# Side-chain substitutions in a minibinder designed against bacterial dephospho-CoA kinase

The starting design was an 80-residue minibinder with four helices, modeled in complex with bacterial dephospho-CoA kinase, the enzyme that completes coenzyme A biosynthesis. All structures and effects on binding described here were computed, and none has been tested experimentally.

Target sequence: MLTVGLTGGIGSGKSTVSDLFSNLGVPIIDTDLISHRLLEPDQSGYEKVVAHFGDKLLGKNQQIDRRQLRRVVFNDEAEKLWLEATLHPIIYRQTQQQMEQLKATDYVIVVIPLLFETDFRALLDRILVIDCCPETQIRRLTARDHIDLNLARLMLAQQWTNEARLERADDVIHNGSDLDIDLDQQVAKLHHKYLLLAA

Starting binder sequence: QSPEELLELAIRIGRRLAGDNEELYEEFVEFARNRFDNGGPFNIFEVAMMLIDFFGDDDDDDDDDDFSWFFFRIWLRRNR

Predicted structure:
Amino acid sequence: MLTVGLTGGIGSGKSTVSDLFSNLGVPIIDTDLISHRLLEPDQSGYEKVVAHFGDKLLGKNQQIDRRQLRRVVFNDEAEKLWLEATLHPIIYRQTQQQMEQLKATDYVIVVIPLLFETDFRALLDRILVIDCCPETQIRRLTARDHIDLNLARLMLAQQWTNEARLERADDVIHNGSDLDIDLDQQVAKLHHKYLLLAA
Amino acid sequence: QSPEELLELAIRIGRRLAGDNEELYEEFVEFARNRFDNGGPFNIFEVAMMLIDFFGDDDDDDDDDDFSWFFFRIWLRRNR
């Protein structure tokens, strides 16, 4: 099975691209979704977090109050390091387990924010980067009620440049068009390429 | 951007986002100043974390309109 990591900058359209692959029948492993779910009451992340921080973080229906967790961790560097060291191995193992469950599949898309800064790269055969111009990224970020224009610009200034990510990409999708027709064609072309590479 | 300049920027943006809600604004300023005075790194990701936490949607437990959690995960990785 060929493993393809999908990454891009904030606001580059990772979910739009992954949905297009999914519509072609390609399995998607979304590491953000894994990270979000691991704090549900039936998950190992929940058990570890509640054991470490105590019941004070529990809200309605015995669920972890995520806002309170973020605030506690935000104000304490040791707790930040503990939480990252605790959650990351769980996300990594669950990503591997989902890959192992895909036995009759030619290839898989793994969605990974900050791919180049992580150890997930060892699981991947190819890296697919979304190339998105800063103006489009800003427009998408500011479309949300809580993302100020000045904040969006500063967030982009702290990321790797598109050029730096593109230098390390095996494949590129250009996401600068309004109508997504170009995206459909690019995804279809990559789909055929990945089926060939998987053979 | 120095940490002092980033704190000033955060307070300025917080003023705008709070609108007429003076209680929310004062709570935000206190939180931001406390992080600045007592915290570790203070770069744009901390500013973004605070602004999203105070002025963003409270949809952490709902759909994938959960930018707060997504950005929190990015922030956790930054100090590795």
């Amino acid at each position: 099975m060929l493993t393809v990591g999908l990454t891009g900058g904030i606001g580059s359209g990772k979910s739009t691209v992954s949905d297009l692959f999914s519509n072609l029948g390609v399995p998607i492993i979304d590491t953000d979704l894994i990270s979000h779910r691991l704090l549900e009451p039936d998950q190992s992340g929940y058990e570890k977090v509640v054991a470490h921080f105590g019941d004070k973080l529990l809200g309605k229906n015995q669920q972890i109050d995520r806002r309170q967790l973020r605030r506690v961790v935000f104000n304490d560097e040791a707790e930040k390091l503990w939480l990252e060291a605790t959650l990351h191995p769980i996300i990594y193992r669950q990503t591997q387990q989902q890959m192992e469950q895909l036995k009759a599949t030619d290839y898989v898309i793994v969605v990974i924010p900050l791919l180049f800064e992580t150890d997930f790269r060892a699981l991947l055969d190819r890296i697919l980067v979304i190339d998105c111009c800063p103006e489009t990224q800003i427009r998408r970020l500011t479309a949300r009620d809580h993302i100020d224009l000045n904040l969006a610009r500063l967030m982009l200034a702290q990321q790797w440049t598109n050029e730096a990510r593109l230098e390390r990409a095996d494949d590129v999708i250009h996401n600068g068009s309004d109508l997504d027709i170009d995206l459909d064609q690019q995804v279809a072309k990559l789909h055929h390429k990945y089926l060939l590479l998987a053979a | 951007q120095s940490p002092e300049e980033l704190l000033e920027l955060a307070i300025r943006i917080g003023r705008r986002l709070a609108g007429d809600n003076e209680e929310l604004y004062e709570e935000f300023v206190e939180f931001a100043r406390n992080r600045f005075d007592n915290g570790g790194p203070f770069n744009i990701f901390e500013v973004a974390m605070m602004l999203i936490d105070f002025f963003g949607d409270d949809d952490d437990d709902d759909d994938d309109d959960d930018f707060s959690w997504f950005f929190f995960r990015i922030w956790l990785r930054r100090n590795r």

Binder helices 3 and 4 supplied most of the interface. Helix 3 reached from target R67, R70, R71 and F74 on one side to target L151, L154, M155 and Q158 on the other, with binder D53 forming salt bridges to the three arginines. Helix 4 laid a series of aromatic and aliphatic side chains against target residues including I10, L39, V73, L83 and L114. Helices 1 and 2 added a few nonpolar and polar contacts.

Each candidate was made from, and compared with, the best design at that point, called the parent.

## N79G

Binder N79, in the C-terminal tail, only grazed target K80. With glycine in its place, the candidate ranked about level with the parent and was not kept. G79 lay loosely beside target E77 and K80, suggesting that the asparagine amide had contributed little.

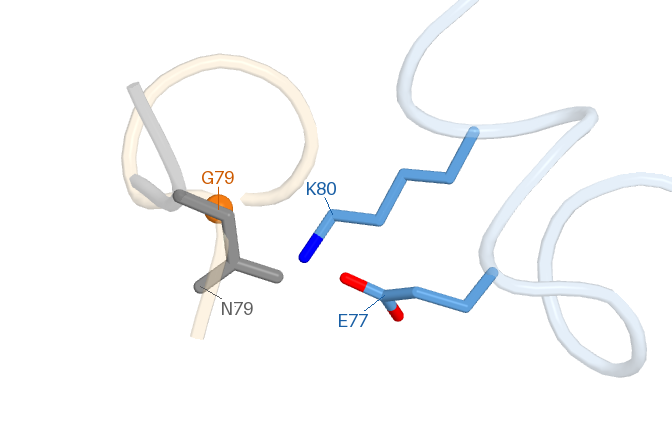
N79G is shown near target E77 and K80, with the old side chain gray, the new one orange and target residues blue, as in all close-ups. Only one of the repeated predictions is pictured each time, with dashes for its possible hydrogen bonds; only those that persist from model to model count as bonds in the text.

## F45L

In binder helix 3, F45 rested against target Q158. Substitution with leucine left predicted affinity essentially unchanged, and the parent was retained. L45 met the same glutamine, so an aliphatic side chain appeared to cover it about as well as an aromatic ring.

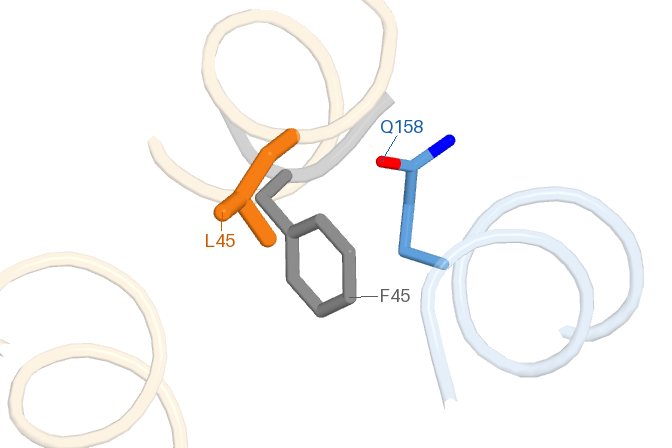
F45L is shown beside target Q158.

## W75F

W75 in binder helix 4 lay against target V73, F74 and K80. The phenylalanine candidate ranked worse and was discarded. F75 kept all three neighbors and made a backbone hydrogen bond to target K80, but the pose shifted: binder L76 lost its contact with that lysine, while binder I44 and F45 reached target M155. The larger indole may have filled this site in a way that seated the helix better.

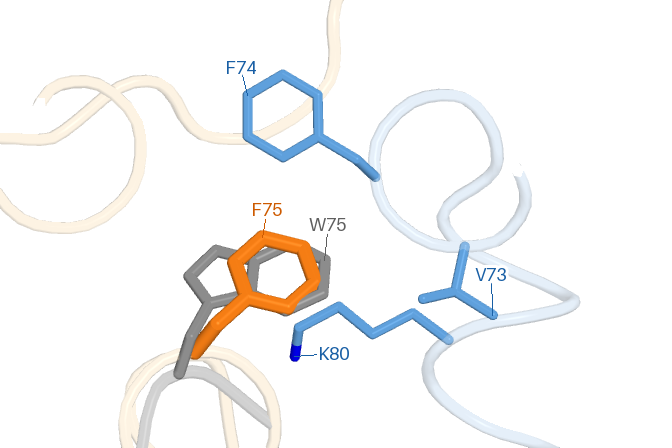
W75F is shown with target V73, F74 and K80.

## L17I + E26Q + G40L

These substitutions fell in binder helix 1, helix 2 and the loop before helix 3, respectively. None of the three original residues contacted the target consistently. Together the changes were predicted to improve binding, and the candidate became the parent.

I17 now met target H146 and L40 met target N75, while Q26 made no lasting contact. Binder W69 also gained a hydrogen bond to the backbone of target S35. Added nonpolar surface at the margins of the interface is a plausible explanation, although no single substitution could be credited.

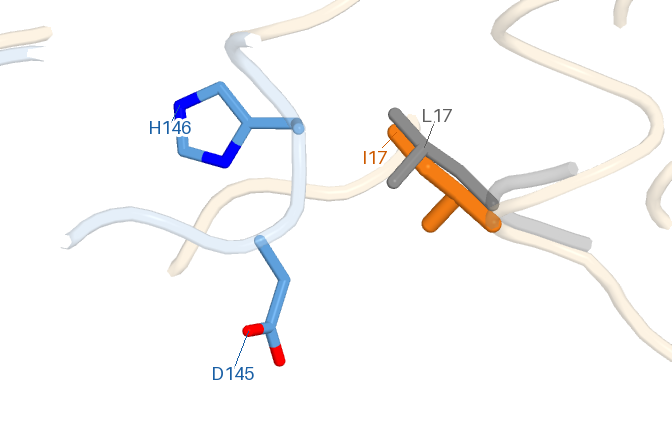
L17I is shown near target D145 and H146.

## I44P

Near the start of binder helix 3, I44 contacted target L151, L154 and Q158. The proline candidate was comparable to the parent by the score and was not adopted. P44 touched target L154, M155 and Q158. Elsewhere, binder Q1 and F45 gained contacts, while binder W69 and W75 lost hydrogen bonds. Proline is often tolerated in the first turn of a helix, where its missing amide hydrogen matters little, and its ring probably preserved enough nonpolar contact.

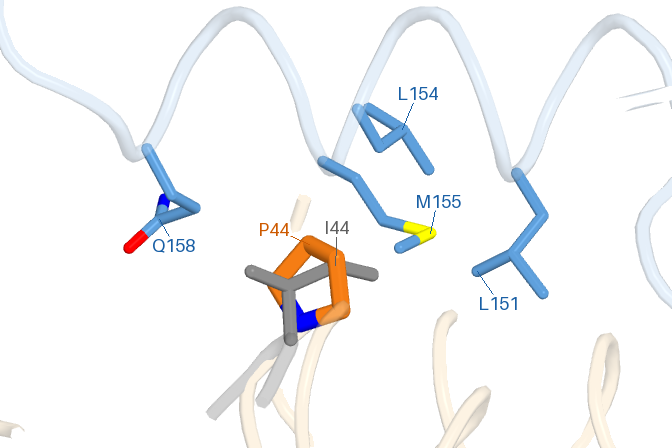
I44P is shown with target L151, L154, M155 and Q158.

## R12G

R12 in binder helix 1 had no persistent partner on the target. Predicted affinity hardly moved when it became glycine, and the parent stood. G12 was likewise out of contact, and the hydrogen bond from binder W69 to the target S35 backbone disappeared. The arginine seemed dispensable for the modeled interface, though glycine generally makes a helix less stable.

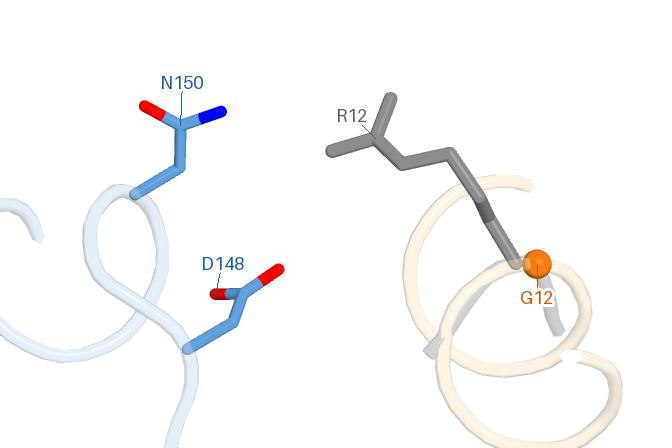
R12G is shown near target D148 and N150.

## L40M

The binder loop residue L40, introduced earlier, lay against target N75. Exchanging it for methionine gave a similar rank, so leucine stayed. M40 reached target D76 as well as N75, and binder F70 picked up target I10. The extra reach brought no evident benefit, perhaps because this polar margin offered little hydrophobic surface to bury.

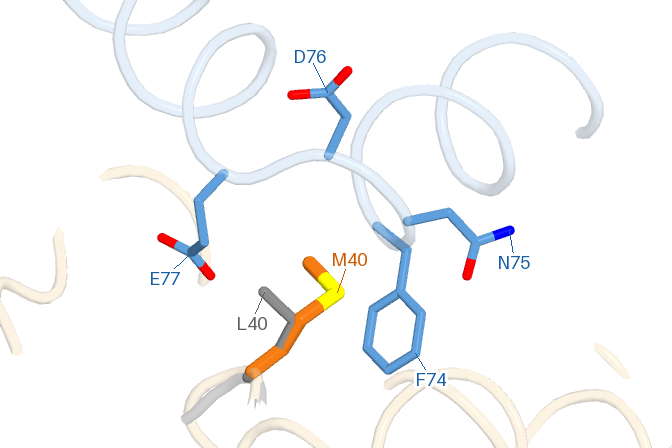
L40M is shown with target F74, N75, D76 and E77.

## F67M

At the start of binder helix 4, F67 contacted target R144 and I147. Methionine was predicted neither to improve nor to impair binding appreciably and was not carried forward. M67 retained target R144 but lost I147, while binder F70 gained target I10. A flexible nonpolar side chain apparently sufficed in place of the ring.

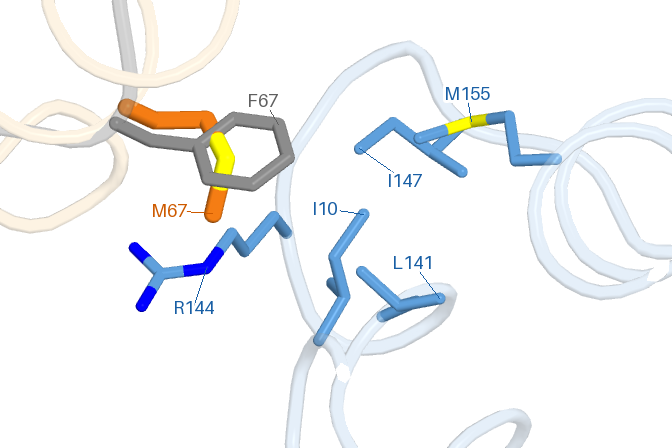
F67M is shown among target I10, L141, R144, I147 and M155.

## M50R + F55Y + F67S

In binder helix 3, M50 touched target F74 and F55 touched target H146, while F67 in helix 4 met target R144 and I147. The triple substitution ranked far worse and was rejected.

No reliable pose was obtained, so new contacts could not be assigned. Arginine at binder position 50 would bring positive charge toward an arginine-rich target helix, and serine at position 67 would remove nonpolar bulk that methionine had preserved. Either could have contributed, as could the added tyrosine hydroxyl.

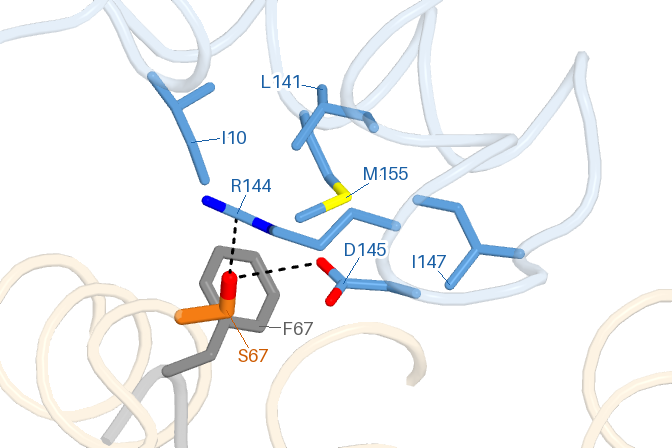
F67S is shown with target I10, L141, R144, D145, I147 and M155.

## N34A

N34 in binder helix 2 made only glancing contact with target N75. The alanine candidate ranked much like the parent, which was kept. A34 had no regular target partner. Binder W69 lost its hydrogen bond to target S35 and its contact with target L87, and binder W75 lost its backbone hydrogen bond to target K80. These interactions, like the asparagine itself, appeared to carry little weight.

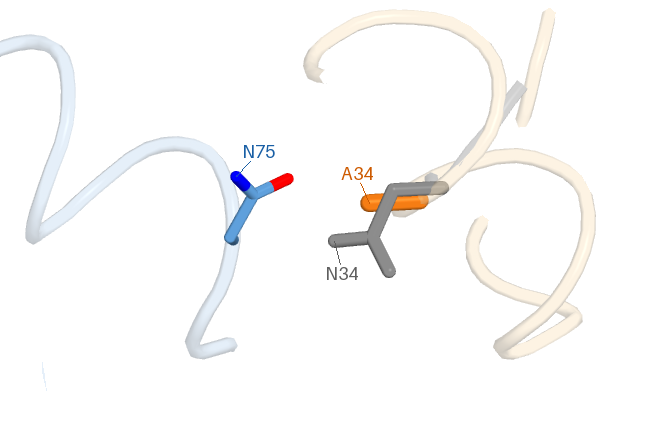
N34A is shown near target N75.

## F72E

F72 in binder helix 4 sat against target R70, V73 and L83. With glutamate there, predicted affinity decreased sharply, and the substitution was dropped.

E72 formed a salt bridge with target R66 in place of the ring's contacts, and the pose changed. Binder F31 and F54 both left target R71, and binder F67 left target R144, although some new contacts arose elsewhere. The site probably needed a hydrophobic group to cover the valine and leucine, and an ion pair with a nearby arginine did not compensate.

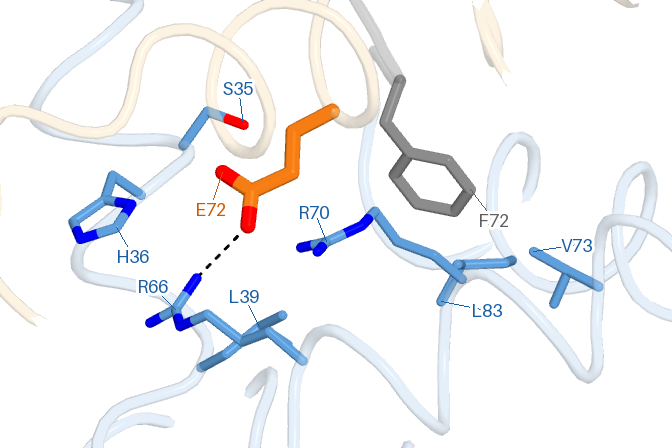
F72E is shown among target S35, H36, L39, R66, R70, V73 and L83.

## G56Y

G56, in the binder loop after helix 3, only brushed target R67 and H146. The tyrosine candidate was superior by the score and became the new parent.

Y56 lay against target I147 and L151 and formed a hydrogen bond to the backbone of target D148. In the adjusted pose, binder I17 moved from target H146 to D148, binder I52 met target L151, and binder D57 paired with target R70. Contacts from binder I44 to target Q158 and binder F67 to target R144 were lost. Tyrosine likely suited the site because it could both cover nonpolar side chains and satisfy a backbone polar group.

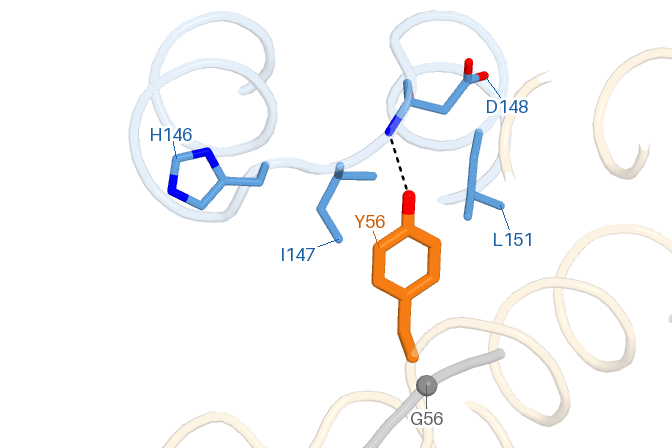
G56Y is shown with target H146, I147, D148 and L151.

## F31Q

Binder F31, in helix 2, bore on target R71 and F74. Its replacement with glutamine was predicted to impair binding, and phenylalanine was retained. Q31 held no consistent target contact. Among other changes, binder R35 lost a salt bridge with target E77, while binder D53 gained one with target R67. The ring had probably provided a broad surface for the target's phenylalanine and arginine that a smaller, polar side chain could not match.

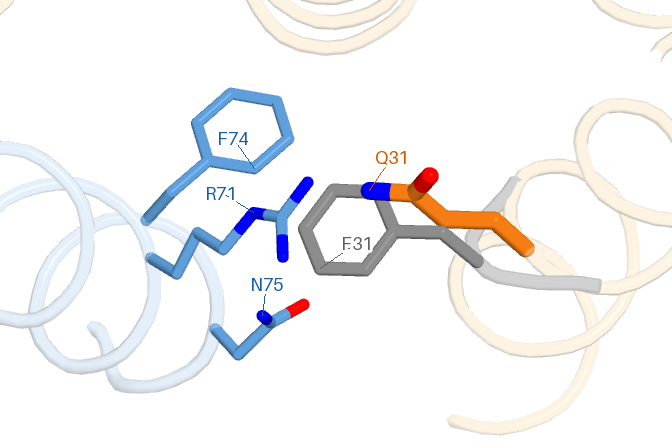
F31Q is shown with target R71, F74 and N75.

## E46G + F54I + I74V

In binder helix 3, E46 contacted target F74 and F54 contacted target R71. Binder I74, in helix 4, met target L114 and Q158. This combination was inferior by the score and was set aside.

G46 and I54 made only marginal contacts, and V74 kept target L114 but no longer reached Q158. Gains elsewhere included a salt bridge between binder E27 and target R71. All three side chains had become smaller, so reduced packing was a likely cause, possibly compounded by glycine within a helix. Their separate effects were not resolved.

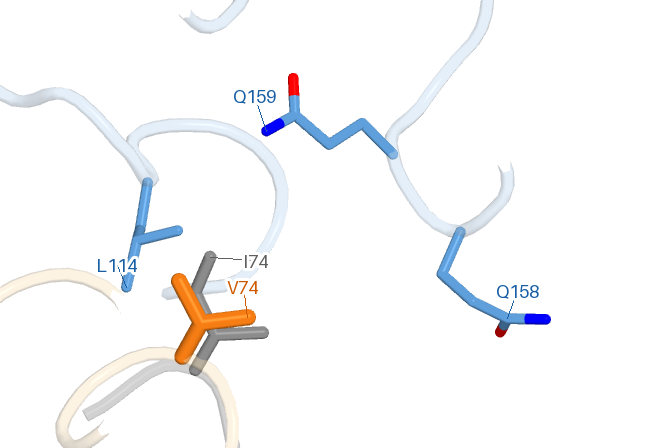
I74V is shown with target L114, Q158 and Q159.

## L76A

L76 in binder helix 4 nestled among target K80, L83 and E84. Shortening it to alanine decreased predicted affinity, and the parent was unchanged. A76 scarcely reached target K80 and E84 and lost L83 altogether, while binder D58 replaced D57 in a salt bridge with target R70. A methyl group was presumably too short to cover the target leucine and the aliphatic portions of its charged neighbors.

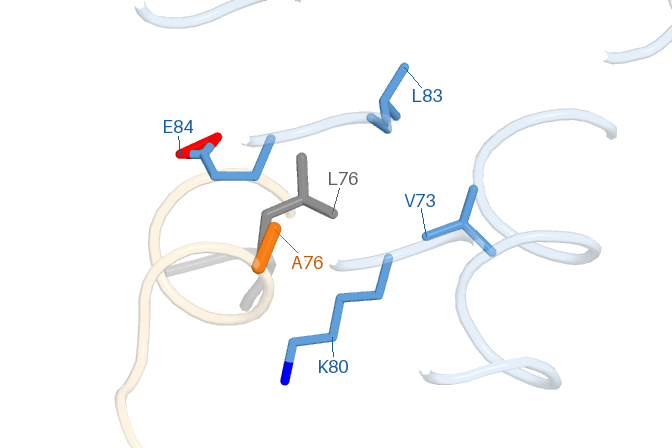
L76A is shown with target V73, K80, L83 and E84.

## F54K + S68L + F70Y

Binder F54 in helix 3 rested on target R71. In binder helix 4, S68 grazed target R70, and F70 contacted target P113, L114 and Q159. The candidate was far inferior by the score and was not kept.

K54 placed a positive charge close to target R71, and L68 remained at the fringe of target R70. Y70 lay against target I10, P113 and L114 and hydrogen-bonded to Q159. Binder R35 and P41 both lost target E77, and binder F67 lost target D145. Charge repulsion with loss of the ring at position 54 offered the simplest explanation, but that substitution was not examined alone.

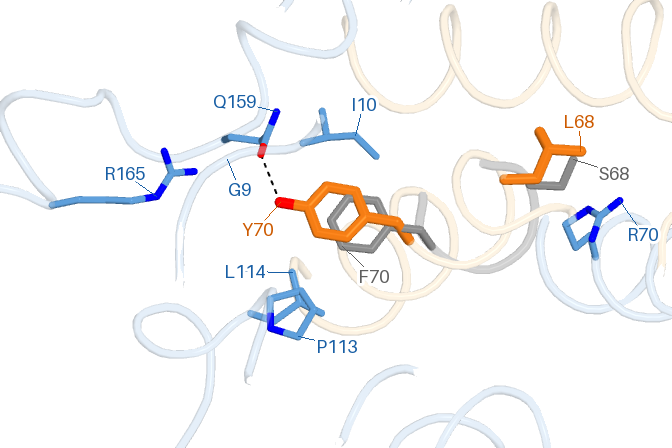
F70Y and S68L are shown with target G9, I10, R70, P113, L114, Q159 and R165.

## A48V

In the parent, A48 of binder helix 3 contacted only target Q158. Valine increased predicted affinity, and this candidate took over as the parent. V48 touched target L151, L154, M155 and Q158. Binder L9, I44 and F70 also gained contacts with target L154, A157 and I10, respectively. The two added methyl groups probably filled space against the nonpolar face of this target helix, outweighing valine's lower helix propensity.

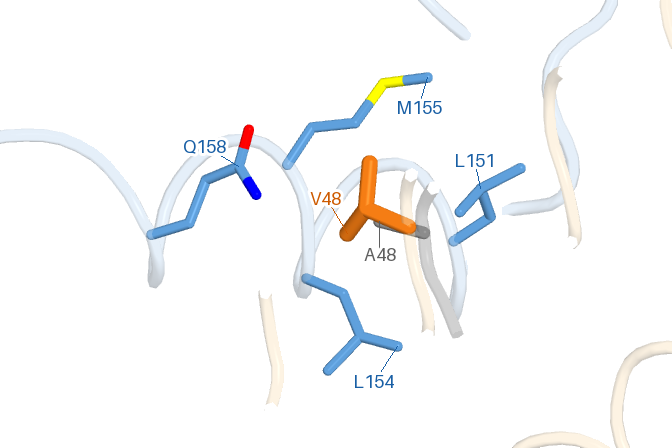
A48V is shown with target L151, L154, M155 and Q158.

## F45S + M49L + W69H

In binder helix 3, F45 met target Q158, and M49 met target R70 and F74. W69 in binder helix 4 contacted target S35, H36, L39 and L87 and hydrogen-bonded to S35. The three substitutions together ranked worse and were not adopted.

S45 formed a hydrogen bond with target Q158, L49 only skimmed target F74, and H69 contacted target D32 instead of the tryptophan's partners. The binder also shifted, and its F67 lost target I10 and L141. Diminished nonpolar contact at several sites may explain the result, though it could not be assigned to one substitution.

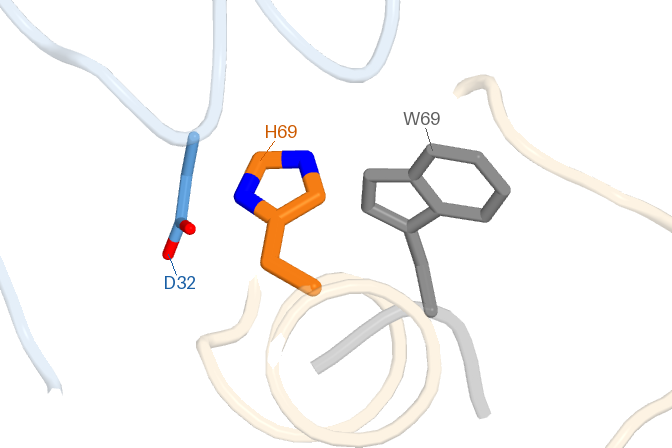
W69H is shown near target D32, with the old binder superposed on the new pose.

## The final design and the target's preferences

The best design carried L17I + E26Q + G40L + G56Y + A48V. It ranked far better than the starting design, and its interface was predicted with confidence.

Final binder sequence: QSPEELLELAIRIGRRIAGDNEELYQEFVEFARNRFDNGLPFNIFEVVMMLIDFFYDDDDDDDDDDFSWFFFRIWLRRNR

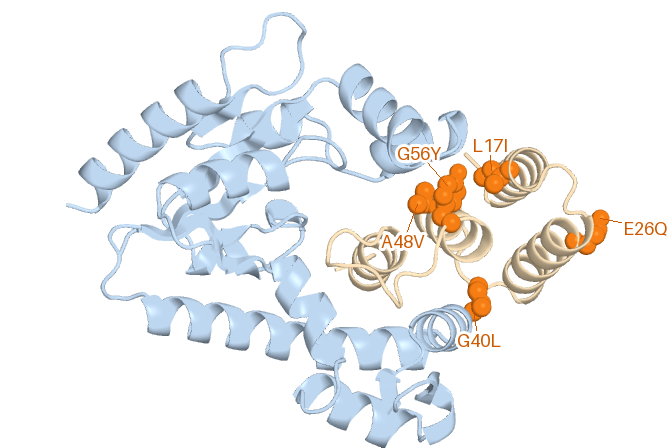
The whole final complex is shown with the target pale blue, the binder pale orange and side chains that differ from the start as orange spheres.

The predictions favored substantial hydrophobic side chains against the target surface formed by R70, R71, V73, F74, K80 and L83. Single substitutions supported phenylalanine at binder positions 31 and 72, tryptophan at 75 and leucine at 76. On the other side of the interface, they favored valine at binder position 48 against target L151, L154 and M155, and tyrosine at 56 against target I147, L151 and the D148 backbone.

Evidence for binder I17, Q26 and L40, and for retaining E46, M49, M50, F54, W69 and I74, came from combined substitutions and was less specific. Binder positions 40, 44, 45 and 67 accepted the alternative nonpolar residues tried singly, and positions 12, 34 and 79 tolerated smaller ones.

Overall, the predictions favored filling space beside the target's nonpolar patches while keeping the existing large side chains. They disfavored shrinking those side chains or trading their packing for polar contacts, even a salt bridge. More tentatively, they argued against positive charge near target R70 and R71, which paired with binder D53 in both the starting and final models.